The target is a putative pre-16S rRNA nuclease from Bacteroidota, possibly a single domain of the full protein. The site of interest combines a loop near its N-terminus, the strand that follows, and helices from its C-terminal part. The binder is a 115-residue nanobody. Every structure here is a model, and every effect on binding is computed rather than measured.

Target sequence: MGRIMAIDYGLKRVGLSVTDPLQIIASPLTTVAANDTLTFLQTYVKKENVEAFVVGYPTDIKDKNTPIIVAISQFIELLQRNFPDQQIFQHDERYTSKLAAASLVEGGFKKKDRRNKENLDKLSATIILQSFLSSYKRHYI

Starting nanobody: EVQLVESGGGLVQAGESLRLSCAASGSISSDSGWGWYRQPPGKQREGVAAIISPDLIRYAESVKGRFAISKANAKNTVYLQMNSLRPEDTAVYYCKVGVLFGSYWGQGTQVTVSS

Folding the sequences together gives this model.
């Protein structure tokens, strides 16, 4: 059984979160530049056993030509081509940025840390991952 | 910052039971995953059991049917009921929780099972 990785894909930055090997405990991993993401993932899966990627998808954006929707769709195709041994899921990520910001306040982060976009990106990825685990894993237990 | 405190470890004979507890210093979201890991003497730390909710629980194969994990959200506490203990269950048992801003480990509690 391998880790599950959630990806909050953005035009400039990509937030990443992973589970433990039992696929239950989700936590933030890192934030990478969008241009570095493929290389990072290729390196990561060589060192860690990854079973699946979960890509956040903002279902509240209706215009499919919106730059972020196009970028996410292209990124999913890139994952499919480069990671044939991993499953790839899309997951609804509505409101993740607001939830990430609220979670930093709840966790006692300083004001400057709450404004750090890299912290928000990896927190958003963790929200996606926790939500995915709650909906996906019910069928395996 | 979250602090975890394990308790309930000790010395028991094979076939007996123990119940471990792990309490968090602050409120933990009900969406957070909690787990128990163990480090046997001279070996690497390994996963034992993990839980998000009563219908989303995972066990290592070596403990299925003998161990039961549960979570009391109102108490910010996770439990591990360990039945039919064996000498190979001897280890330091660690609690772990994942929250949106990181993951945290407890200090560990010793479980020793004599034959």
């Amino acid at each position: 059984m391998g880790r599950i990785m959630a990806i909050d894909y953005g035009l400039k930055r990509v937030g990443l979160s992973v589970t433990d090997p039992l696929q239950i405990i989700a936590s933030p991993l890192t934030t990478v530049a969008a241009n570095d993401t493929l290389t990072f993932l290729q390196t990561y899966v060589k060192k860690e056993n990854v079973e699946a990627f979960v890509v956040g998808y903002p279902t509240d954006i209706k215009d499919k030509n919106t730059p972020i929707i196009v970028a996410i769709s292209q990124f999913i195709e890139l994952l499919q081509r480069n990671f044939p041994d991993q499953q790839i899921f899309q997951h609804d990520e509505r409101y993740t940025s607001k939830l990430a910001a609220a979670s930093l306040v709840e966790g006692g982060f300083k004001k400057k840390d709450r404004r750090n976009k890299e912290n928000l990106d990896k927190l958003s990825a963790t929200i996606i991952l926790q939500s995915f685990l709650s909906s996906y894993k019910r069928h395996y237990i | 910052e979250v602090q975890l405190v394990e308790s309930g470890g000790g010395l028991v004979q094979a076939g007996e039971s123990l119940r471990l507890s792990c309490a968090a210093s602050g409120s933990i979201s009900s969406d957070s995953g909690w787990g128990w890991y163990r480090q046997p003497p001279g070996k690497q730390r390994e996963g034992v059991a993990a839980i998000i909710s009563p219908d989303l629980i995972r066990y290592a194969e070596s403990v299925k049917g003998r161990f039961a994990i549960s979570k009391a959200n109102a108490k910010n506490t996770v439990y591990l009921q360990m039945n039919s203990l064996r000498p190979e269950d001897t280890a330091v048992y660690y609690c772990k929780v994942g929250v949106l801003f990181g993951s945290y480990w407890g200090q560990g509690t010793q479980v020793t099972v004599s034959s």

Numbering runs sequentially along each chain, without an antibody numbering scheme. In the starting model, the binder's framework residue Y37 hydrogen-bonds to target D20. Its CDR2 lies against the target loop around I24, while CDR3 reaches target I25, the helix bearing L123, T126 and I127, and the region around F109. Each round alters the best design so far, called the incumbent.

## Round 1: positions 31 and 58

We begin with D to T at position 31 and R to L at position 58. Binder D31, in CDR1, only grazes target Q130, while R58, in CDR2, rests against target M1, I24 and I141.

The predicted affinity of this variant, set against the incumbent, comes out far behind. No reliable pose emerges, so there are no new contacts to read. Leucine may lack the reach and polar tip of arginine, but the two changes cannot be separated. Both are discarded.

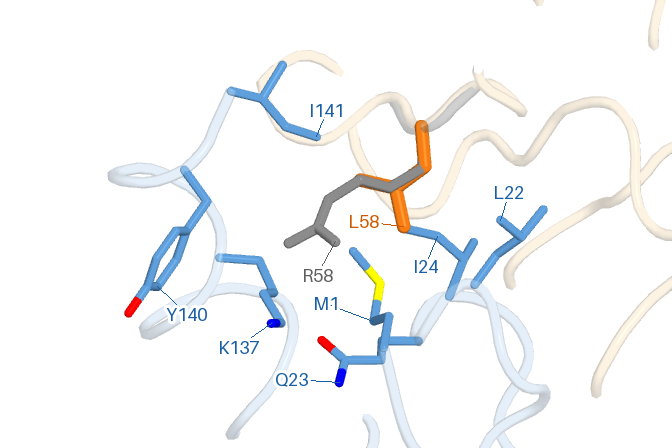
R to L at position 58 near target M1, I24 and I141, with the variant overlaid on the earlier pose, the old side chain gray, the new one orange and target residues blue. The close-ups each come from a single predicted structure, whose polar contacts are dashed; the discussion ignores those that don't recur across predictions.

## Round 2: positions 51 and 52

Two CDR2 neighbors change together: I to M at position 51 and I to T at position 52. I51 brushes target I24, and I52 packs against target I24 and L133.

Carrying both changes, the binder is impaired in predicted binding relative to the incumbent, and its placement is uncertain. A small polar threonine plausibly covers two hydrophobic residues less well than isoleucine, although M51 may share the blame. Neither is kept.

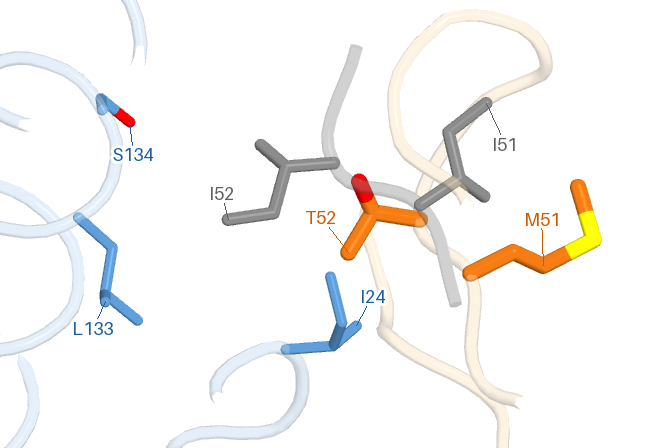
I to M at position 51 and I to T at position 52, with target I24, L133 and S134.

## Round 3: position 101

Turning to CDR3, we try F to V at position 101. The phenylalanine ring lies against target G107 and F109.

Predicted affinity following this change turns out lower, and the model finds no dependable pose. Glycine leaves room for a flat ring to approach the backbone, and target F109 offers an aromatic partner. Valine probably exploits neither feature. F101 stays.

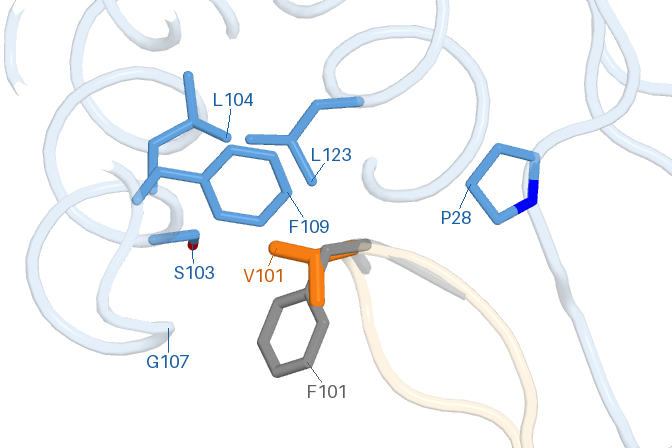
F to V at position 101, with target L104, G107, F109 and L123.

## Round 4: a second residue at 101

The next change is F to L at position 101, again replacing the ring that meets target G107 and F109.

Against the incumbent, the leucine variant's computed affinity falls far behind, with no trustworthy pose. Leucine is closer to phenylalanine in size than valine is, so hydrophobic bulk alone seems insufficient and ring shape may matter. The contacts do not explain why leucine fares worse than valine. The change is dropped.

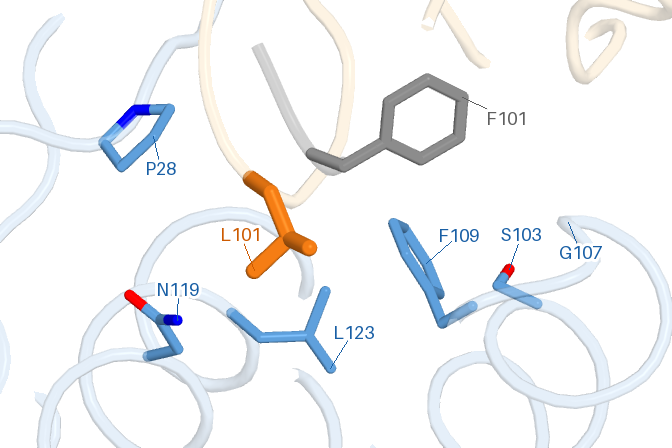
F to L at position 101, with target P28, G107, F109 and L123.

## Round 5: position 56

In CDR2, we try L to I at position 56. The leucine makes only glancing contact with target I24, L133, S134 and R138.

With this change, the binder is predicted to bind better than the incumbent. I56 packs against target S134. The two side chains are isomers, so shape is the likely cause: branching nearer the backbone may seat isoleucine more snugly against the helix. This variant becomes the incumbent.

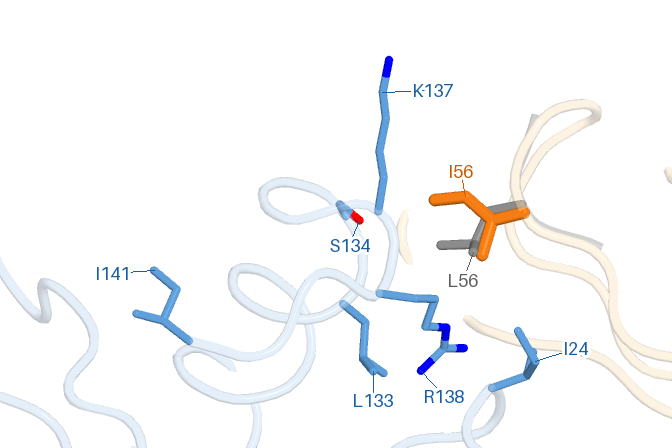
L to I at position 56, with target I24, L133, S134 and R138.

## Round 6: positions 35 and 97

This round pairs G to P at position 35, in CDR1, with V to N at position 97, in CDR3. Both original residues lightly touch target I25.

Modelled affinity following the pair turns out much lower, and no convincing pose is found. Proline restricts the backbone, and asparagine puts a polar group where a hydrophobic one was. Either could disturb the nanobody's own structure near target I25. Both are rejected.

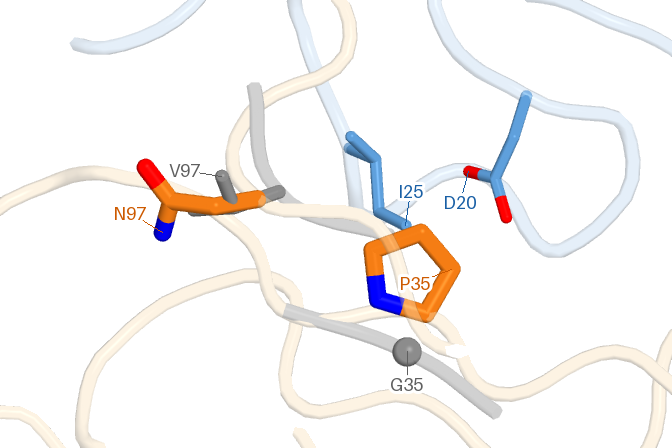
G to P at position 35 and V to N at position 97 near target D20 and I25, with the variant overlaid on the earlier pose.

## Round 7: a third residue at 101

Now comes K in place of the ring that contacts target G107 and F109, that is, F to K at position 101.

The lysine variant's predicted affinity comes out far behind the incumbent's, and the binder cannot be placed reliably. A flexible, charged chain seems a poor match for this nonpolar patch. Together with valine and leucine, it suggests a preference for an aromatic ring, and F101 is retained.

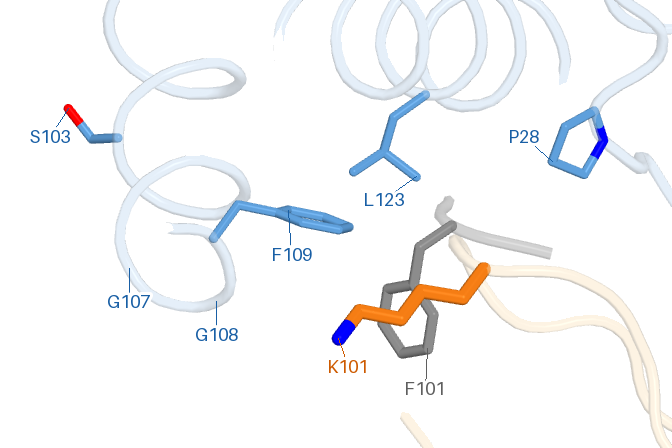
F to K at position 101, with target G107, G108, F109 and L123.

## Round 8: positions 100 and 103

Here CDR3 receives L to G at position 100 and S to E at position 103. Binder L100 packs against target L123, T126 and I127, while binder S103 skims target S27.

Carrying these changes, the binder is heavily impaired in predicted binding and has no settled pose. Glycine removes the side chain covering the helix and loosens the loop, which could account for the loss. The added charge may also contribute. The incumbent stands.

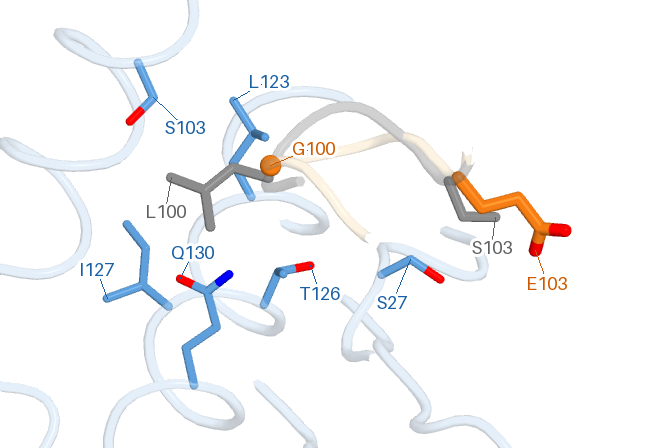
L to G at position 100 and S to E at position 103 near target S27, L123, T126 and I127, with the variant overlaid on the earlier pose.

## Round 9: positions 50 and 98

We next combine A to M at position 50 with G to K at position 98. A50, in CDR2, sits against target L22 and I24. G98, in CDR3, lies at the edge of contact with target I25, A26 and Q130.

Computed affinity after these changes turns out far lower, with no credible pose. Both put long side chains where very small residues face the target, so crowding is a reasonable inference, though we cannot say at which position. Neither goes forward.

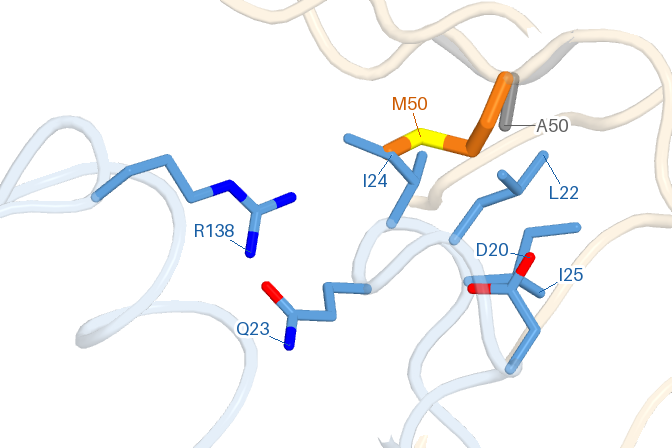
A to M at position 50 near target L22, I24 and I25, with the variant overlaid on the earlier pose.

## Round 10: positions 56 and 100

The changes are I to L at position 56 and L to G at position 100. I56 contacts target S134, and L100 covers target L123, T126 and I127.

Set against the incumbent, this variant's predicted affinity comes out far behind, and its pose is unresolved. Restoring L56 undoes an earlier gain, but it also makes this simply the starting design with G100. The starting design does dock in the model, which strengthens the case that L100 anchors CDR3. I56 and L100 remain.

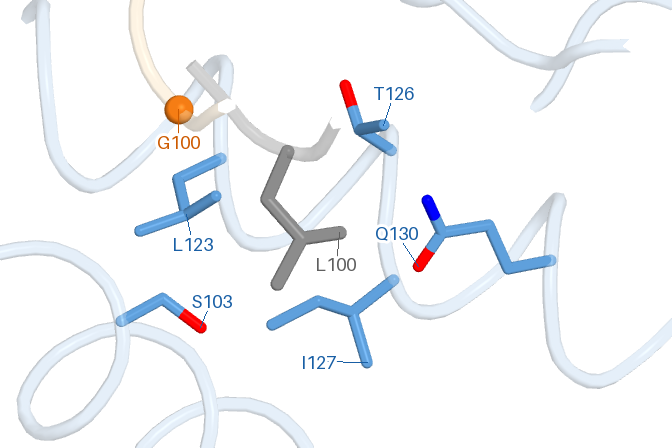
L to G at position 100, with target L123, T126, I127 and Q130.

## Round 11: position 34

In CDR1, we try W to M at position 34. The tryptophan makes slight contact with target I24 and I25.

Carrying methionine, the binder improves on the incumbent in predicted binding. M34 itself only brushes target I25. Elsewhere, binder S27 gains a hydrogen bond to target E106, and binder A50 now packs against target I25. The benefit looks indirect, with a slimmer side chain perhaps letting its neighbors settle. M34 is carried forward.

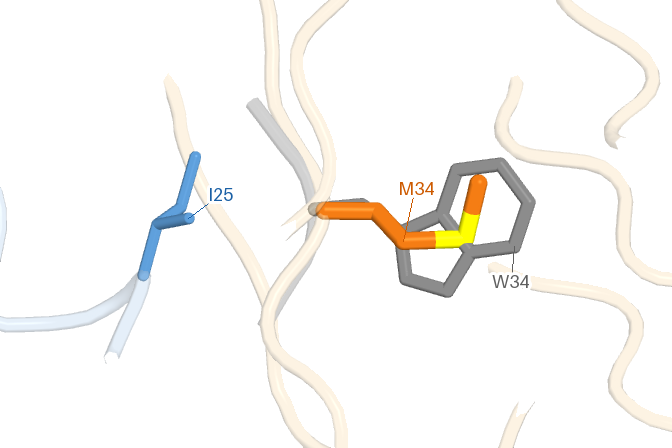
W to M at position 34, with target I25.

## Round 12: position 52

This time the change is I to R at position 52, where isoleucine rests on target I24 and L133.

Predicted affinity following the change turns out lower. R52 still packs against both residues and even adds a hydrogen bond to the backbone of target I24, so the contacts alone do not explain the loss. Partly burying a charge may cost more than the bond returns, a reading consistent with the polar threonine of round 2. I52 stays.

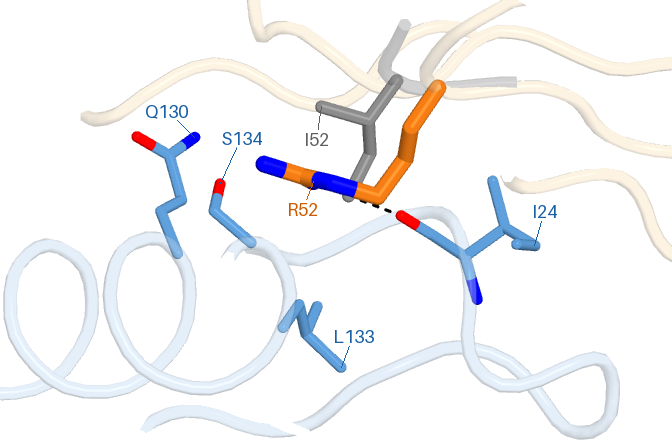
I to R at position 52, with target I24, Q130, L133 and S134.

## Round 13: positions 101 and 102

We pair F to L at position 101 with G to F at position 102. F101 lies on target G107 and F109, while G102 grazes target S27 and P28.

The pair's modelled affinity comes out far behind the incumbent's. L101 moves onto target S103, L123, T126 and I127, the patch associated with binder L100, and F102 packs against target L123. L100 gains a backbone hydrogen bond to target Q130 but loses target S103, and both contacts gained in round 11 disappear.

CDR3 appears to have slipped along the site, and a ring one position later does not rescue L101. Both changes are discarded.

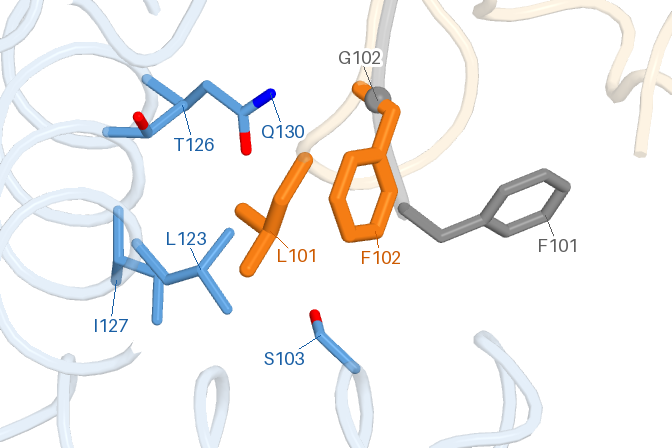
F to L at position 101 and G to F at position 102 near target S103, L123, T126 and I127, with the old binder overlaid on the new pose.

## Round 14: positions 57 and 99

Two threonines enter, through I to T at position 57 and V to T at position 99. I57, in CDR2, has no consistent target contact. V99, in CDR3, lightly touches target A26, S27, P28 and T126.

With both changes, the binder is improved in predicted binding over the incumbent. T57 just reaches target I24, and T99 keeps valine's light contacts. Binder F101 gains packing against target L104 and L123, while the bond from binder S27 to target E106 and the contact of L100 with target S103 are lost.

Threonine keeps the branched shape while adding polarity, and a small loop adjustment may seat F101 better. Neither change can be credited alone, and both are kept.

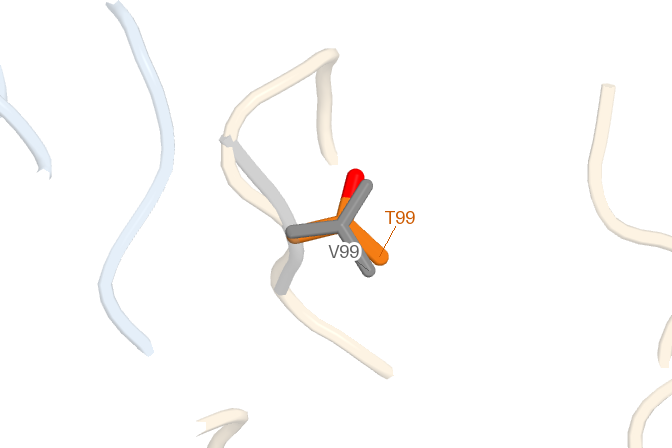
V to T at position 99, with no target residue close enough to be drawn.

## Round 15: positions 32 and 103

The changes are S to D at position 32 and S to L at position 103. Binder S32, in CDR1, is in faint contact with target Q130, as binder S103, in CDR3, is with target S27.

Computed affinity following the pair turns out higher. D32 hydrogen-bonds to target Q130 and L103 packs against target S27, although binder I56 loses a contact with target K137 and F101 loses target L104. Both longer side chains seem to close gaps left by serine, but their separate contributions are unknown. Both are adopted.

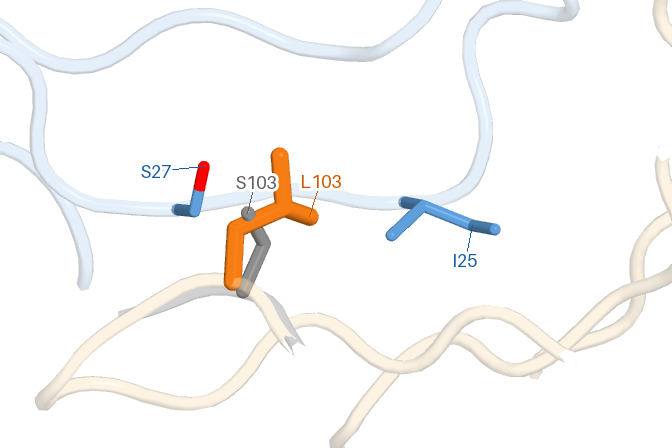
S to L at position 103, with target I25 and S27.

## What the target favors

The best design overall is that of round 15, which carries D32, M34, I56, T57, T99 and L103. Its predicted binding is far better than that of the starting design, and its interface is modelled with confidence.

Final nanobody: EVQLVESGGGLVQAGESLRLSCAASGSISSDDGMGWYRQPPGKQREGVAAIISPDITRYAESVKGRFAISKANAKNTVYLQMNSLRPEDTAVYYCKVGTLFGLYWGQGTQVTVSS

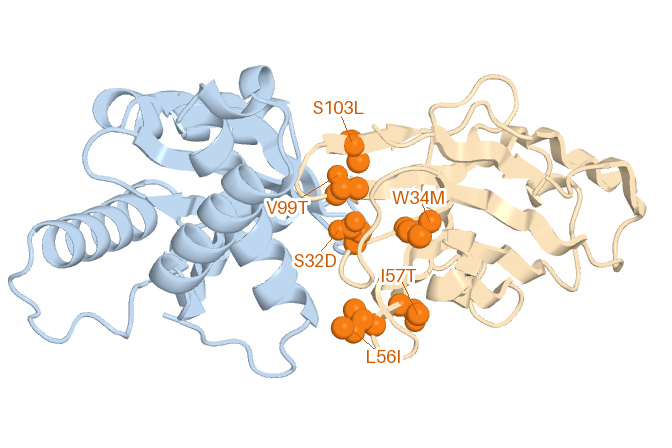
The final complex, with the target pale blue, the binder pale orange and side chains that differ from the start as orange spheres.

The predictions favor a hydrophobic core in two parts. In CDR3, the binder needs a leucine-like side chain at 100 for target L123, T126 and I127, and an aromatic ring at 101 for target F109 and L123. In CDR2, small A50 fits against target L22, I24 and I25, while nonpolar I52 covers target I24 and L133.

Around this core, binder Y37, R58 and D32 hydrogen-bond to target D20, Q23 and Q130, respectively. R58 also packs against target M1, L22 and I24, binder K96 against target I25, and L103 against target S27. Y37 and K96 are never varied, so their importance is inferred from contacts alone. At the margins, the models prefer methionine to tryptophan at 34 and isoleucine to leucine at 56, with threonines at 57 and 99 favored as a pair.

The predictions argue against replacing the ring at 101 with valine, leucine or lysine, removing the side chain at 100, or placing a charge at 52. Paired changes also counsel caution with bulk at 50 and 98, proline at 35, asparagine at 97 and leucine at 58. The predicted gains come from refining the edges while leaving the core residues in place.